The binder covers a surface of HxsD, a His-Xaa-Ser system protein from Vibrionaceae, where the target's N-terminal strand lies alongside a helix. The strand offers backbone groups for hydrogen bonding, while the helix and nearby loops present a mixture of hydrophobic, polar and acidic side chains. The binder is a nanobody (VHH) of 123 residues.

Target sequence: MLIHQLEKSTFSESVVRHALYWMSPLTTWKLADEDIRWTVHFSSQDEDIILEFERLLNDYLLREKLSKKTSSYLEGISAAVLSSVEKKLSK

Starting binder sequence: DVQLVESGGGLVQPGGSLRLSCAASGRTFSINAMGWFRQAPGKEREFIGAIRLSLGFIYYALSEKGRFTISRDNSKNTLYLQMNSLRPEDTAVYYCAAGTPYRGLFQSNIDYWGQGTLVTVSS

Predicted starting complex, target first:
Amino acid sequence: MLIHQLEKSTFSESVVRHALYWMSPLTTWKLADEDIRWTVHFSSQDEDIILEFERLLNDYLLREKLSKKTSSYLEGISAAVLSSVEKKLSK
Amino acid sequence: DVQLVESGGGLVQPGGSLRLSCAASGRTFSINAMGWFRQAPGKEREFIGAIRLSLGFIYYALSEKGRFTISRDNSKNTLYLQMNSLRPEDTAVYYCAAGTPYRGLFQSNIDYWGQGTLVTVSS
């Protein structure tokens, strides 16, 4: 059995669960919510399981960071555009 | 070059706890993983667990219900192994290791070893 621990300060539950979704065809797994860390137990002892899980975690962590940055950007631009349009229409 | 110095070993009673430290010095920017091994008398060296330094991935080859915990102090390049509920079978020399496991597991890609610290669990 392989055990993988992840700092909650770095890895949100969403990131961890998205990565685990793709692990299901490869192995059974259990996720434990421990105080400051996520703990994942994999039933397989295949070392490639750890490498694949780390790849997925890195991918979803990057997706989450990019999504937050892009969303914040679009919200700021939309607010500025709406404000400019409102000023023009008040005439 | 990287130097690894373990500390914190000693004699401890069964059921007790011990915290091992490993201080890394030198060209530490060239390593991207650190971990712990142990070797009991007459046995092969056993991988305990590792941390990948960039994102803090921690994995264990075999965790006895979370008795051993790996952590680090980012500001000091120090790796820790917290060992709780110690048993006589945990008696071994504990080694700190470091390497650049670019595409493999840490235990297959070790570049630097510490000298080891002896842990004895006995009444």

All structures and effects on binding described here are computed, and none has been measured. Residues are numbered sequentially along each chain, so binder positions do not follow an antibody numbering scheme. Each variant makes one substitution in the binder and is compared with the baseline, the best design up to that point. The first baseline is the starting design, which cannot be placed on the target with confidence.

If F57E is made in CDR2, predicted binding to the target is poorer. The substitution replaces a hydrophobic ring with a flexible, negatively charged side chain. Neither design has a reliable pose, so no particular contact can be blamed, although lost hydrophobic surface and added charge are both plausible costs. The baseline keeps F57.

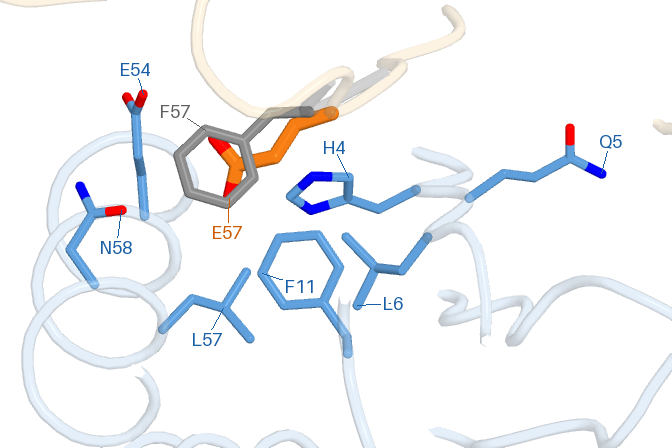
F57E, with the old side chain in gray, the new one in orange, and target residues including H4, L6, E54 and L57 in blue. Here and below, any dashes link polar atoms that lie close in one sampled model; only those that persist from model to model count as bonds in the text.

L105Y, in CDR3, appears inconsequential for predicted binding. Tyrosine is larger than leucine and adds a hydroxyl, yet the two designs rank about the same, and placement stays uncertain for both. The position may have some tolerance for size, but the substitution is not carried forward.

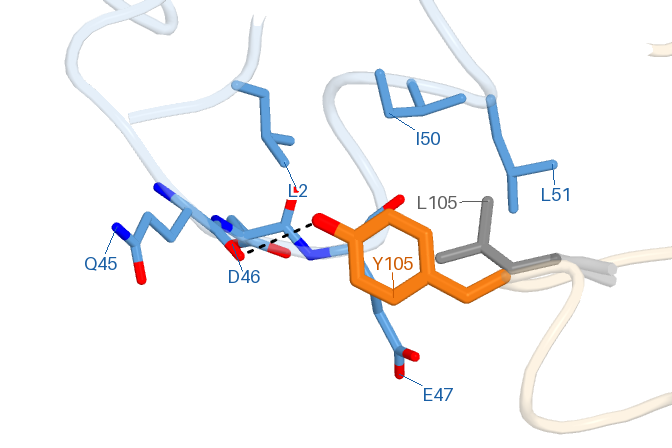
L105Y near target L2, Q45, D46, E47, I50 and L51.

In the R52N variant, the binder's modelled hold on the target is weaker. This CDR2 position gives up a long, positively charged side chain for a short neutral amide. With no dependable pose on either side of the comparison, it is only an inference that arginine's reach or charge suits an acidic target surface. R52 stays.

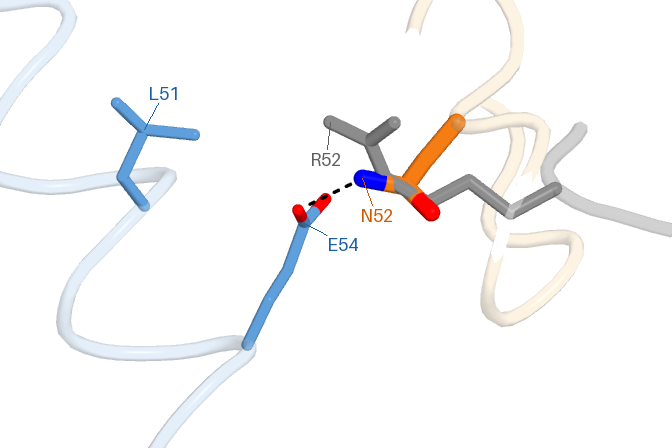
R52N beside target L51 and E54.

If L55T is made in CDR2, binding is expected to be poorer. Threonine is shorter and more polar than leucine, and it branches next to the backbone. It may offer too little hydrophobic surface, though neither model is certain enough to show where that surface would be used.

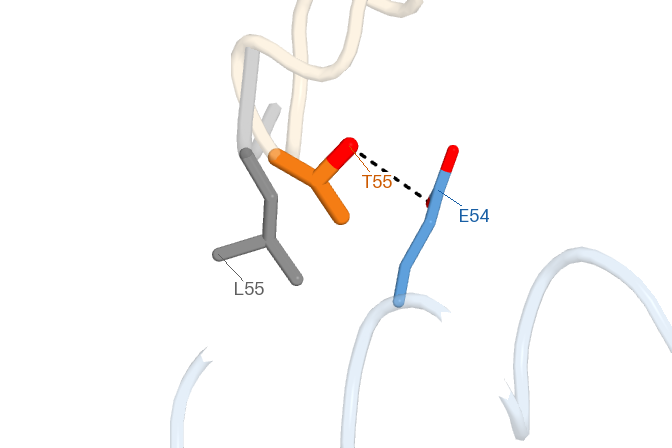
L55T near target E54, with the old binder laid onto the new pose.

L55F appears detrimental to predicted binding. Phenylalanine keeps the position hydrophobic but puts a larger, flat ring in place of a branched chain. Contacts remain unresolved. Taken with the threonine result, this suggests that shape matters here as well as hydrophobicity, and leucine is retained.

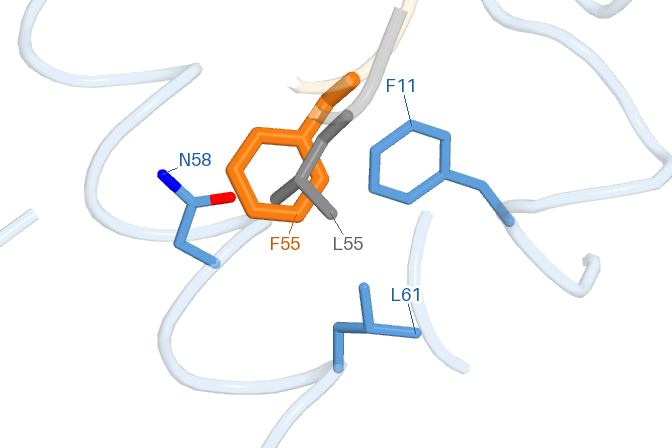
L55F with target F11, N58 and L61.

In the Y59Q variant, the binder's hold is predicted to be weaker. Glutamine can still form hydrogen bonds from this CDR2 position, but it lacks tyrosine's rigid ring and cannot present a polar group in the same way. Neither design docks convincingly, so the cause is open. The baseline keeps Y59.

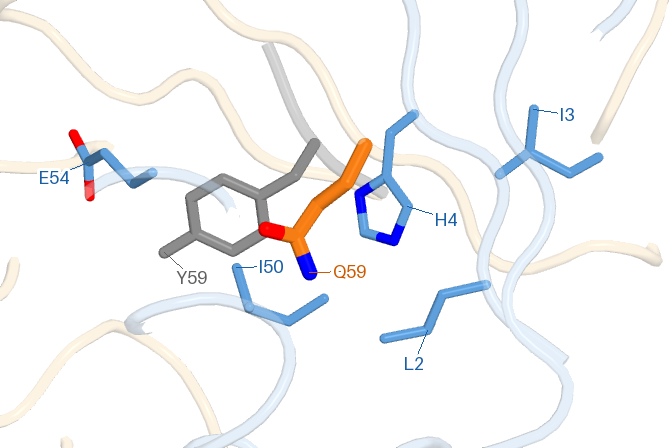
Y59Q among target L2, I3, H4, I50 and E54.

With L55D, computed binding to the target is poorer. Aspartate is branched like leucine, but it is charged and costly to remove from water. That would fit a preference for an aliphatic side chain, although there are no trustworthy contacts to confirm it. The starting design remains the baseline.

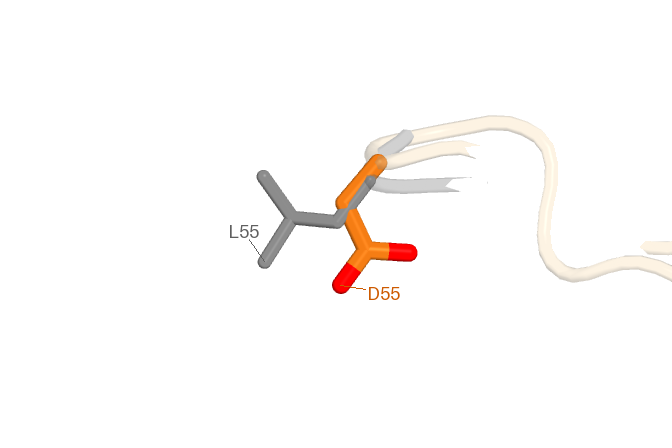
L55D, with the old binder laid onto the new pose and no target residue close enough to be drawn.

G56Y, in CDR2, appears beneficial to predicted binding. The binder now takes a well-defined pose, yet the new tyrosine makes no consistent contact with the target, so direct contacts do not explain the gain. Glycine allows unusual backbone freedom, and replacing it may steady the loop in a shape that presents its neighbours well. G56Y is carried forward into the new baseline.

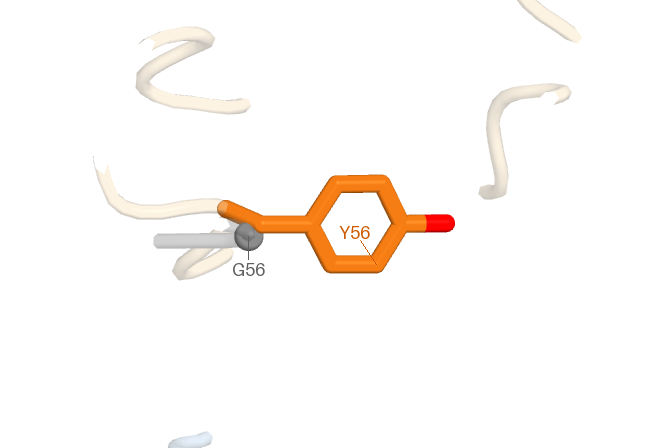
G56Y, with no target residue near enough to be drawn.

In the R52W variant, the binder's predicted hold on the target is much weaker. In the baseline, binder R52 lies against target E54 on the helix and forms a salt bridge with it. With tryptophan, the pose is no longer reliable. Tryptophan and the earlier asparagine differ greatly in size but both lack a positive charge, which suggests that pairing with the glutamate is what makes arginine valuable. R52 is retained.

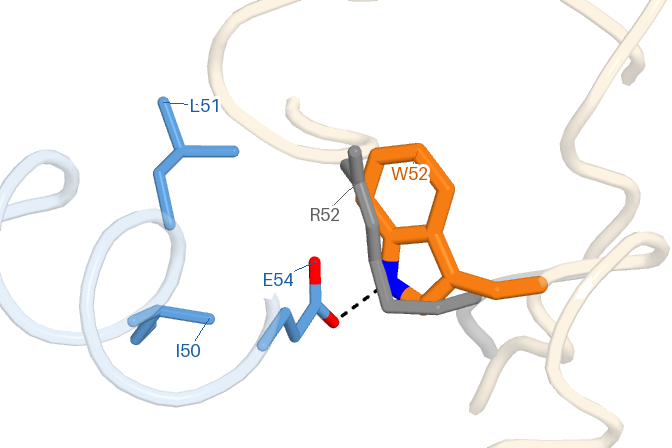
R52W beside target I50, L51 and E54.

If Y59I is made, binding is expected to be far poorer. Binder Y59 rests against target H4 on the strand and I50 on the helix, spanning the two parts of the site. The isoleucine variant has no settled placement. Its shorter, branched side chain probably cannot fill the space between those residues as tyrosine does.

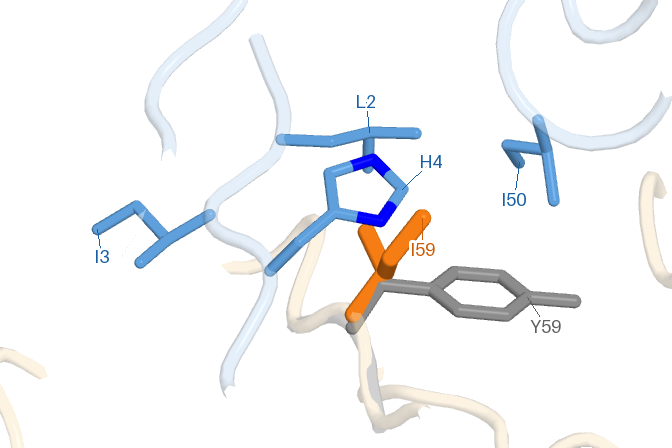
Y59I near target L2, I3, H4 and I50, with the variant laid onto the earlier design's pose.

Y59F appears strongly detrimental to modelled binding. Phenylalanine keeps the ring that meets target H4 and I50 and removes only the hydroxyl, yet confidence in the pose is lost. The baseline shows no hydrogen bond from that hydroxyl to the target, so the contacts do not account for so large an effect. An aromatic ring alone is evidently not enough in these predictions.

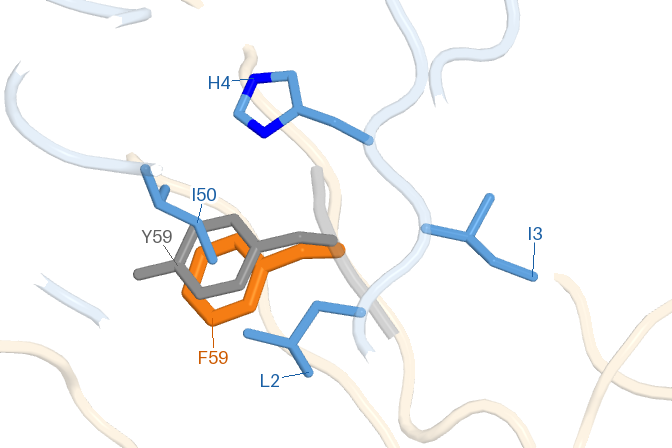
Y59F with target L2, I3, H4 and I50.

In the S54Y variant, the binder's computed hold is weaker. Binder S54, in CDR2, only grazes target E54, and with tyrosine in its place the binder cannot be positioned reliably. A side chain that makes little contact does not necessarily have room to grow. Here a large ring may crowd the glutamate that binder R52 pairs with. Serine stays.

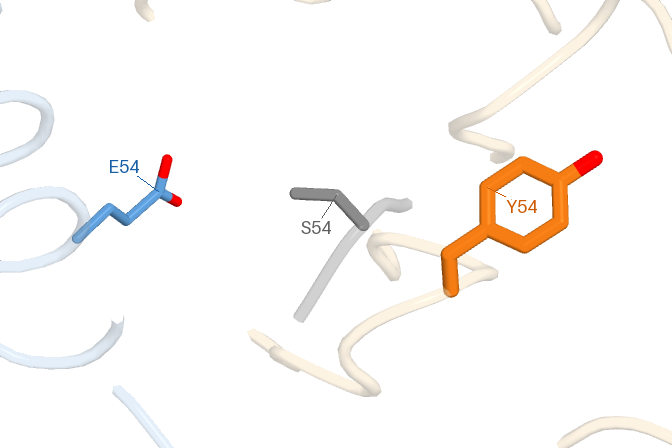
Binder substitution S54Y next to target E54.

If Y59V is made, predicted binding is far poorer. Valine is smaller still than isoleucine, and the pose in which tyrosine meets target H4 and I50 gives way to an uncertain one. Glutamine, isoleucine, phenylalanine and valine all rank below tyrosine, which suggests that the position needs the whole side chain, ring and hydroxyl together.

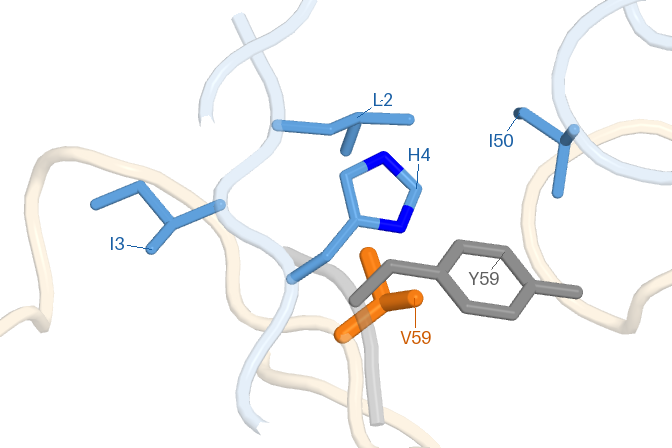
Y59V laid onto the earlier design's pose, with target L2, I3, H4 and I50.

R103Q, in CDR3, appears beneficial to predicted binding. Arginine and glutamine both make only glancing contact with target E47 and L51. The difference shows up further along the loop, where binder Q107 gains packing against target D46 and a hydrogen bond to the backbone of target E47. Arginine forms no salt bridge here despite the nearby acid, and the smaller, neutral glutamine may let CDR3 settle more closely. R103Q joins G56Y in the baseline.

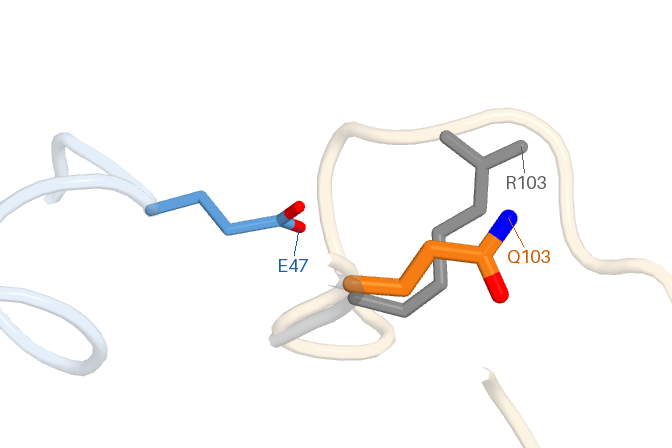
R103Q beside target E47.

In the L55R variant, the binder's modelled hold on the target is much weaker. Binder L55 sits against E54, L57 and N58 of the target helix, whereas the arginine variant has no dependable pose. A neighbouring glutamate does not guarantee that a positive charge is welcome. The likely difficulty is fitting a long, charged side chain where a compact hydrophobic one covers the helix.

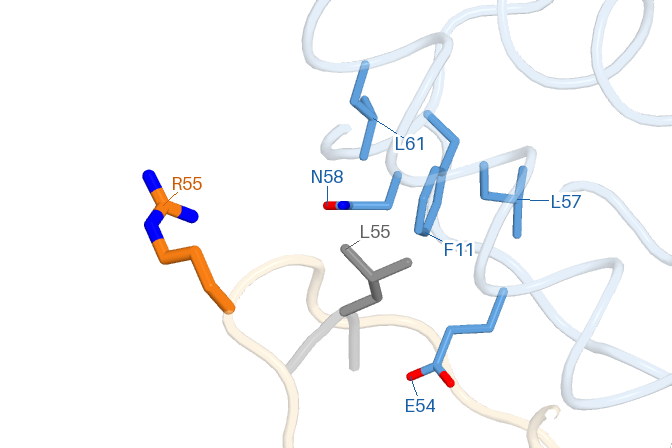
L55R laid onto the earlier design's pose, with target F11, E54, L57, N58 and L61.

If Q107R is made in CDR3, binding is expected to be comparable. The side chain of binder Q107 hydrogen bonds to the backbone of target Q45 and E47, and the residue lies against target D46 and E47. Arginine keeps the bond to Q45 and a separate bond from its own backbone to E47, but loses the packing and the side-chain bond to E47. Elsewhere, binder L55 gains contact with target F11. These changes may offset one another, or the retained bonds may be the ones that matter most. The baseline keeps Q107.

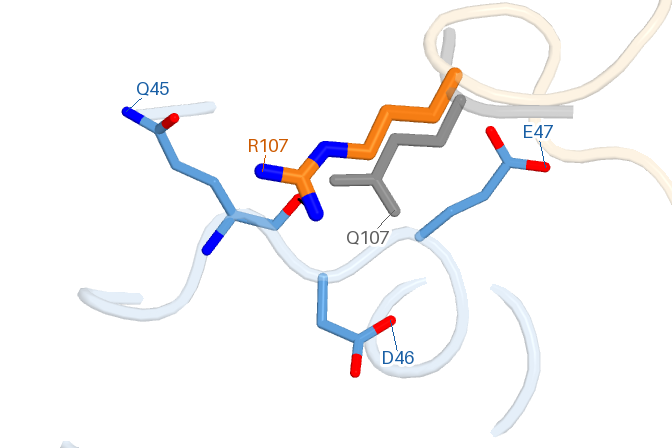
Q107R alongside target Q45, D46 and E47.

L55G appears strongly detrimental to computed binding. Glycine removes the side chain that covers target E54, L57 and N58, and it may also loosen CDR2. The pose becomes uncertain. Since threonine, phenylalanine, aspartate and arginine also fall short, the simplest reading is that this spot favors a hydrophobic side chain of leucine's size and shape.

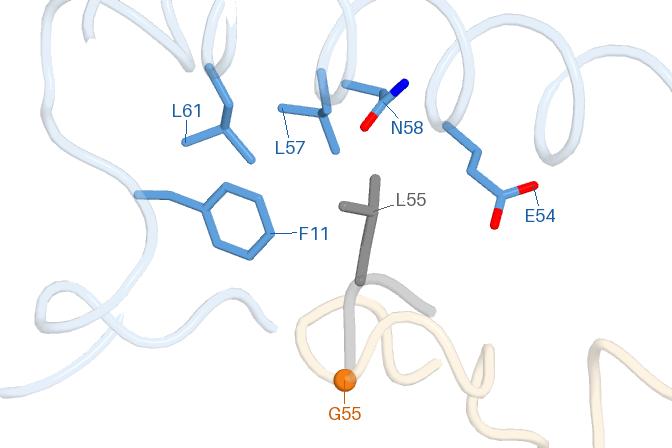
L55G near target F11, E54, L57, N58 and L61, with the variant laid onto the earlier design's pose.

In the Q103Y variant, the binder's hold is predicted to be much weaker. Binder Q103 only brushes target E47 and L51, yet tyrosine leaves the complex without a reliable arrangement. Losing such light contacts hardly explains the drop. Glutamine outranks both arginine and tyrosine, so bulk may interfere with the seating of CDR3, a rigid ring more so than a flexible chain. Q103 is retained.

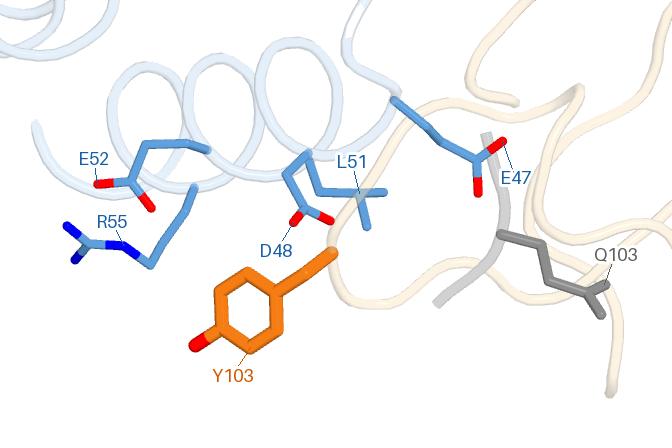
Q103Y laid onto the earlier design's pose, with target E47, D48, L51, E52 and R55.

If F57Y is made, predicted binding to the target is far better. Binder F57 already lies against target L6, I50, E54 and L57. Tyrosine keeps all of these contacts, adds packing against target H4 and F53, and forms a hydrogen bond to H4. Nearby, binder L55 trades its contact with target L57 for one with F11. The gain plausibly comes from keeping a ring in the largely hydrophobic space between strand and helix while giving the histidine a polar partner. The earlier glutamate supplies polarity without that ring. F57Y is carried forward.

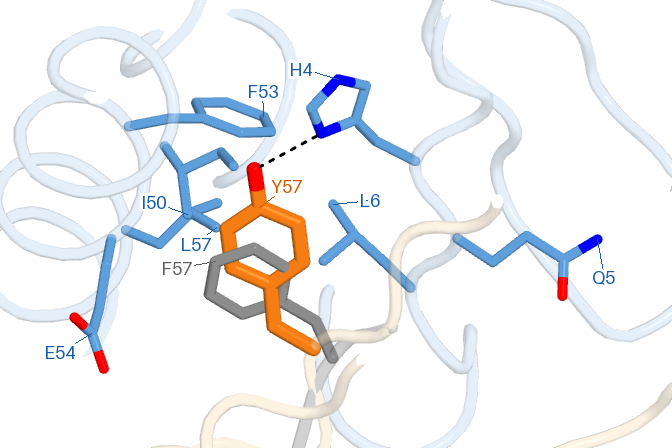
F57Y among target H4, Q5, L6, I50, F53, E54 and L57.

The best design overall carries G56Y, F57Y and R103Q. It ranks far above the starting design in predicted binding, and its interface is modelled with confidence.

Final binder sequence: DVQLVESGGGLVQPGGSLRLSCAASGRTFSINAMGWFRQAPGKEREFIGAIRLSLYYIYYALSEKGRFTISRDNSKNTLYLQMNSLRPEDTAVYYCAAGTPYQGLFQSNIDYWGQGTLVTVSS

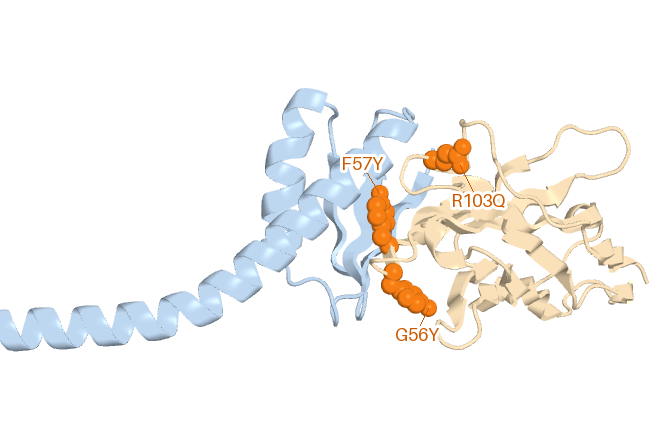
The whole final complex, with the target in pale blue, the binder in pale orange, and the side chains that differ from the start as orange spheres.

The predictions favor a binder that engages the target's strand and helix together. Along the strand, the backbones of binder I58, Y60 and L62 hydrogen bond to those of target Q5, I3 and M1, respectively. Framework residues add packing, including binder F47 against target L2 and binder K65 against target I3. These positions are not varied here, but the model argues for preserving their geometry.

The clearest side-chain preferences lie in CDR2. Binder position 57 favors tyrosine, with its ring between strand and helix and a hydrogen bond to target H4. Position 59 also favors tyrosine, against target H4 and I50, and even phenylalanine is a poor replacement. Position 52 favors arginine for its salt bridge to target E54, which also takes a hydrogen bond from binder N32 in CDR1. Position 55 favors leucine, against target F11, E54 and N58. At position 56, tyrosine is preferred to glycine and touches target E7 in the final model, although its predicted benefit appears without that contact.

CDR3 gathers around target E47, which forms hydrogen bonds with the backbone of binder G104, L105, Q107 and S108 and with the S108 side chain, while binder F106 rests against target L2 and Q45. That reliance on backbone may explain why arginine is tolerated at position 107. Tyrosine is tolerated at 105, though only tested where the pose is uncertain. Glutamine is the best of the residues compared at 103.

The predictions argue against removing the positive charge at binder position 52, placing an acid at 57, replacing Y59, or making position 55 smaller, charged or aromatic. They also argue against tyrosine at binder positions 54 and 103, where light contact with the target should not be taken for spare room.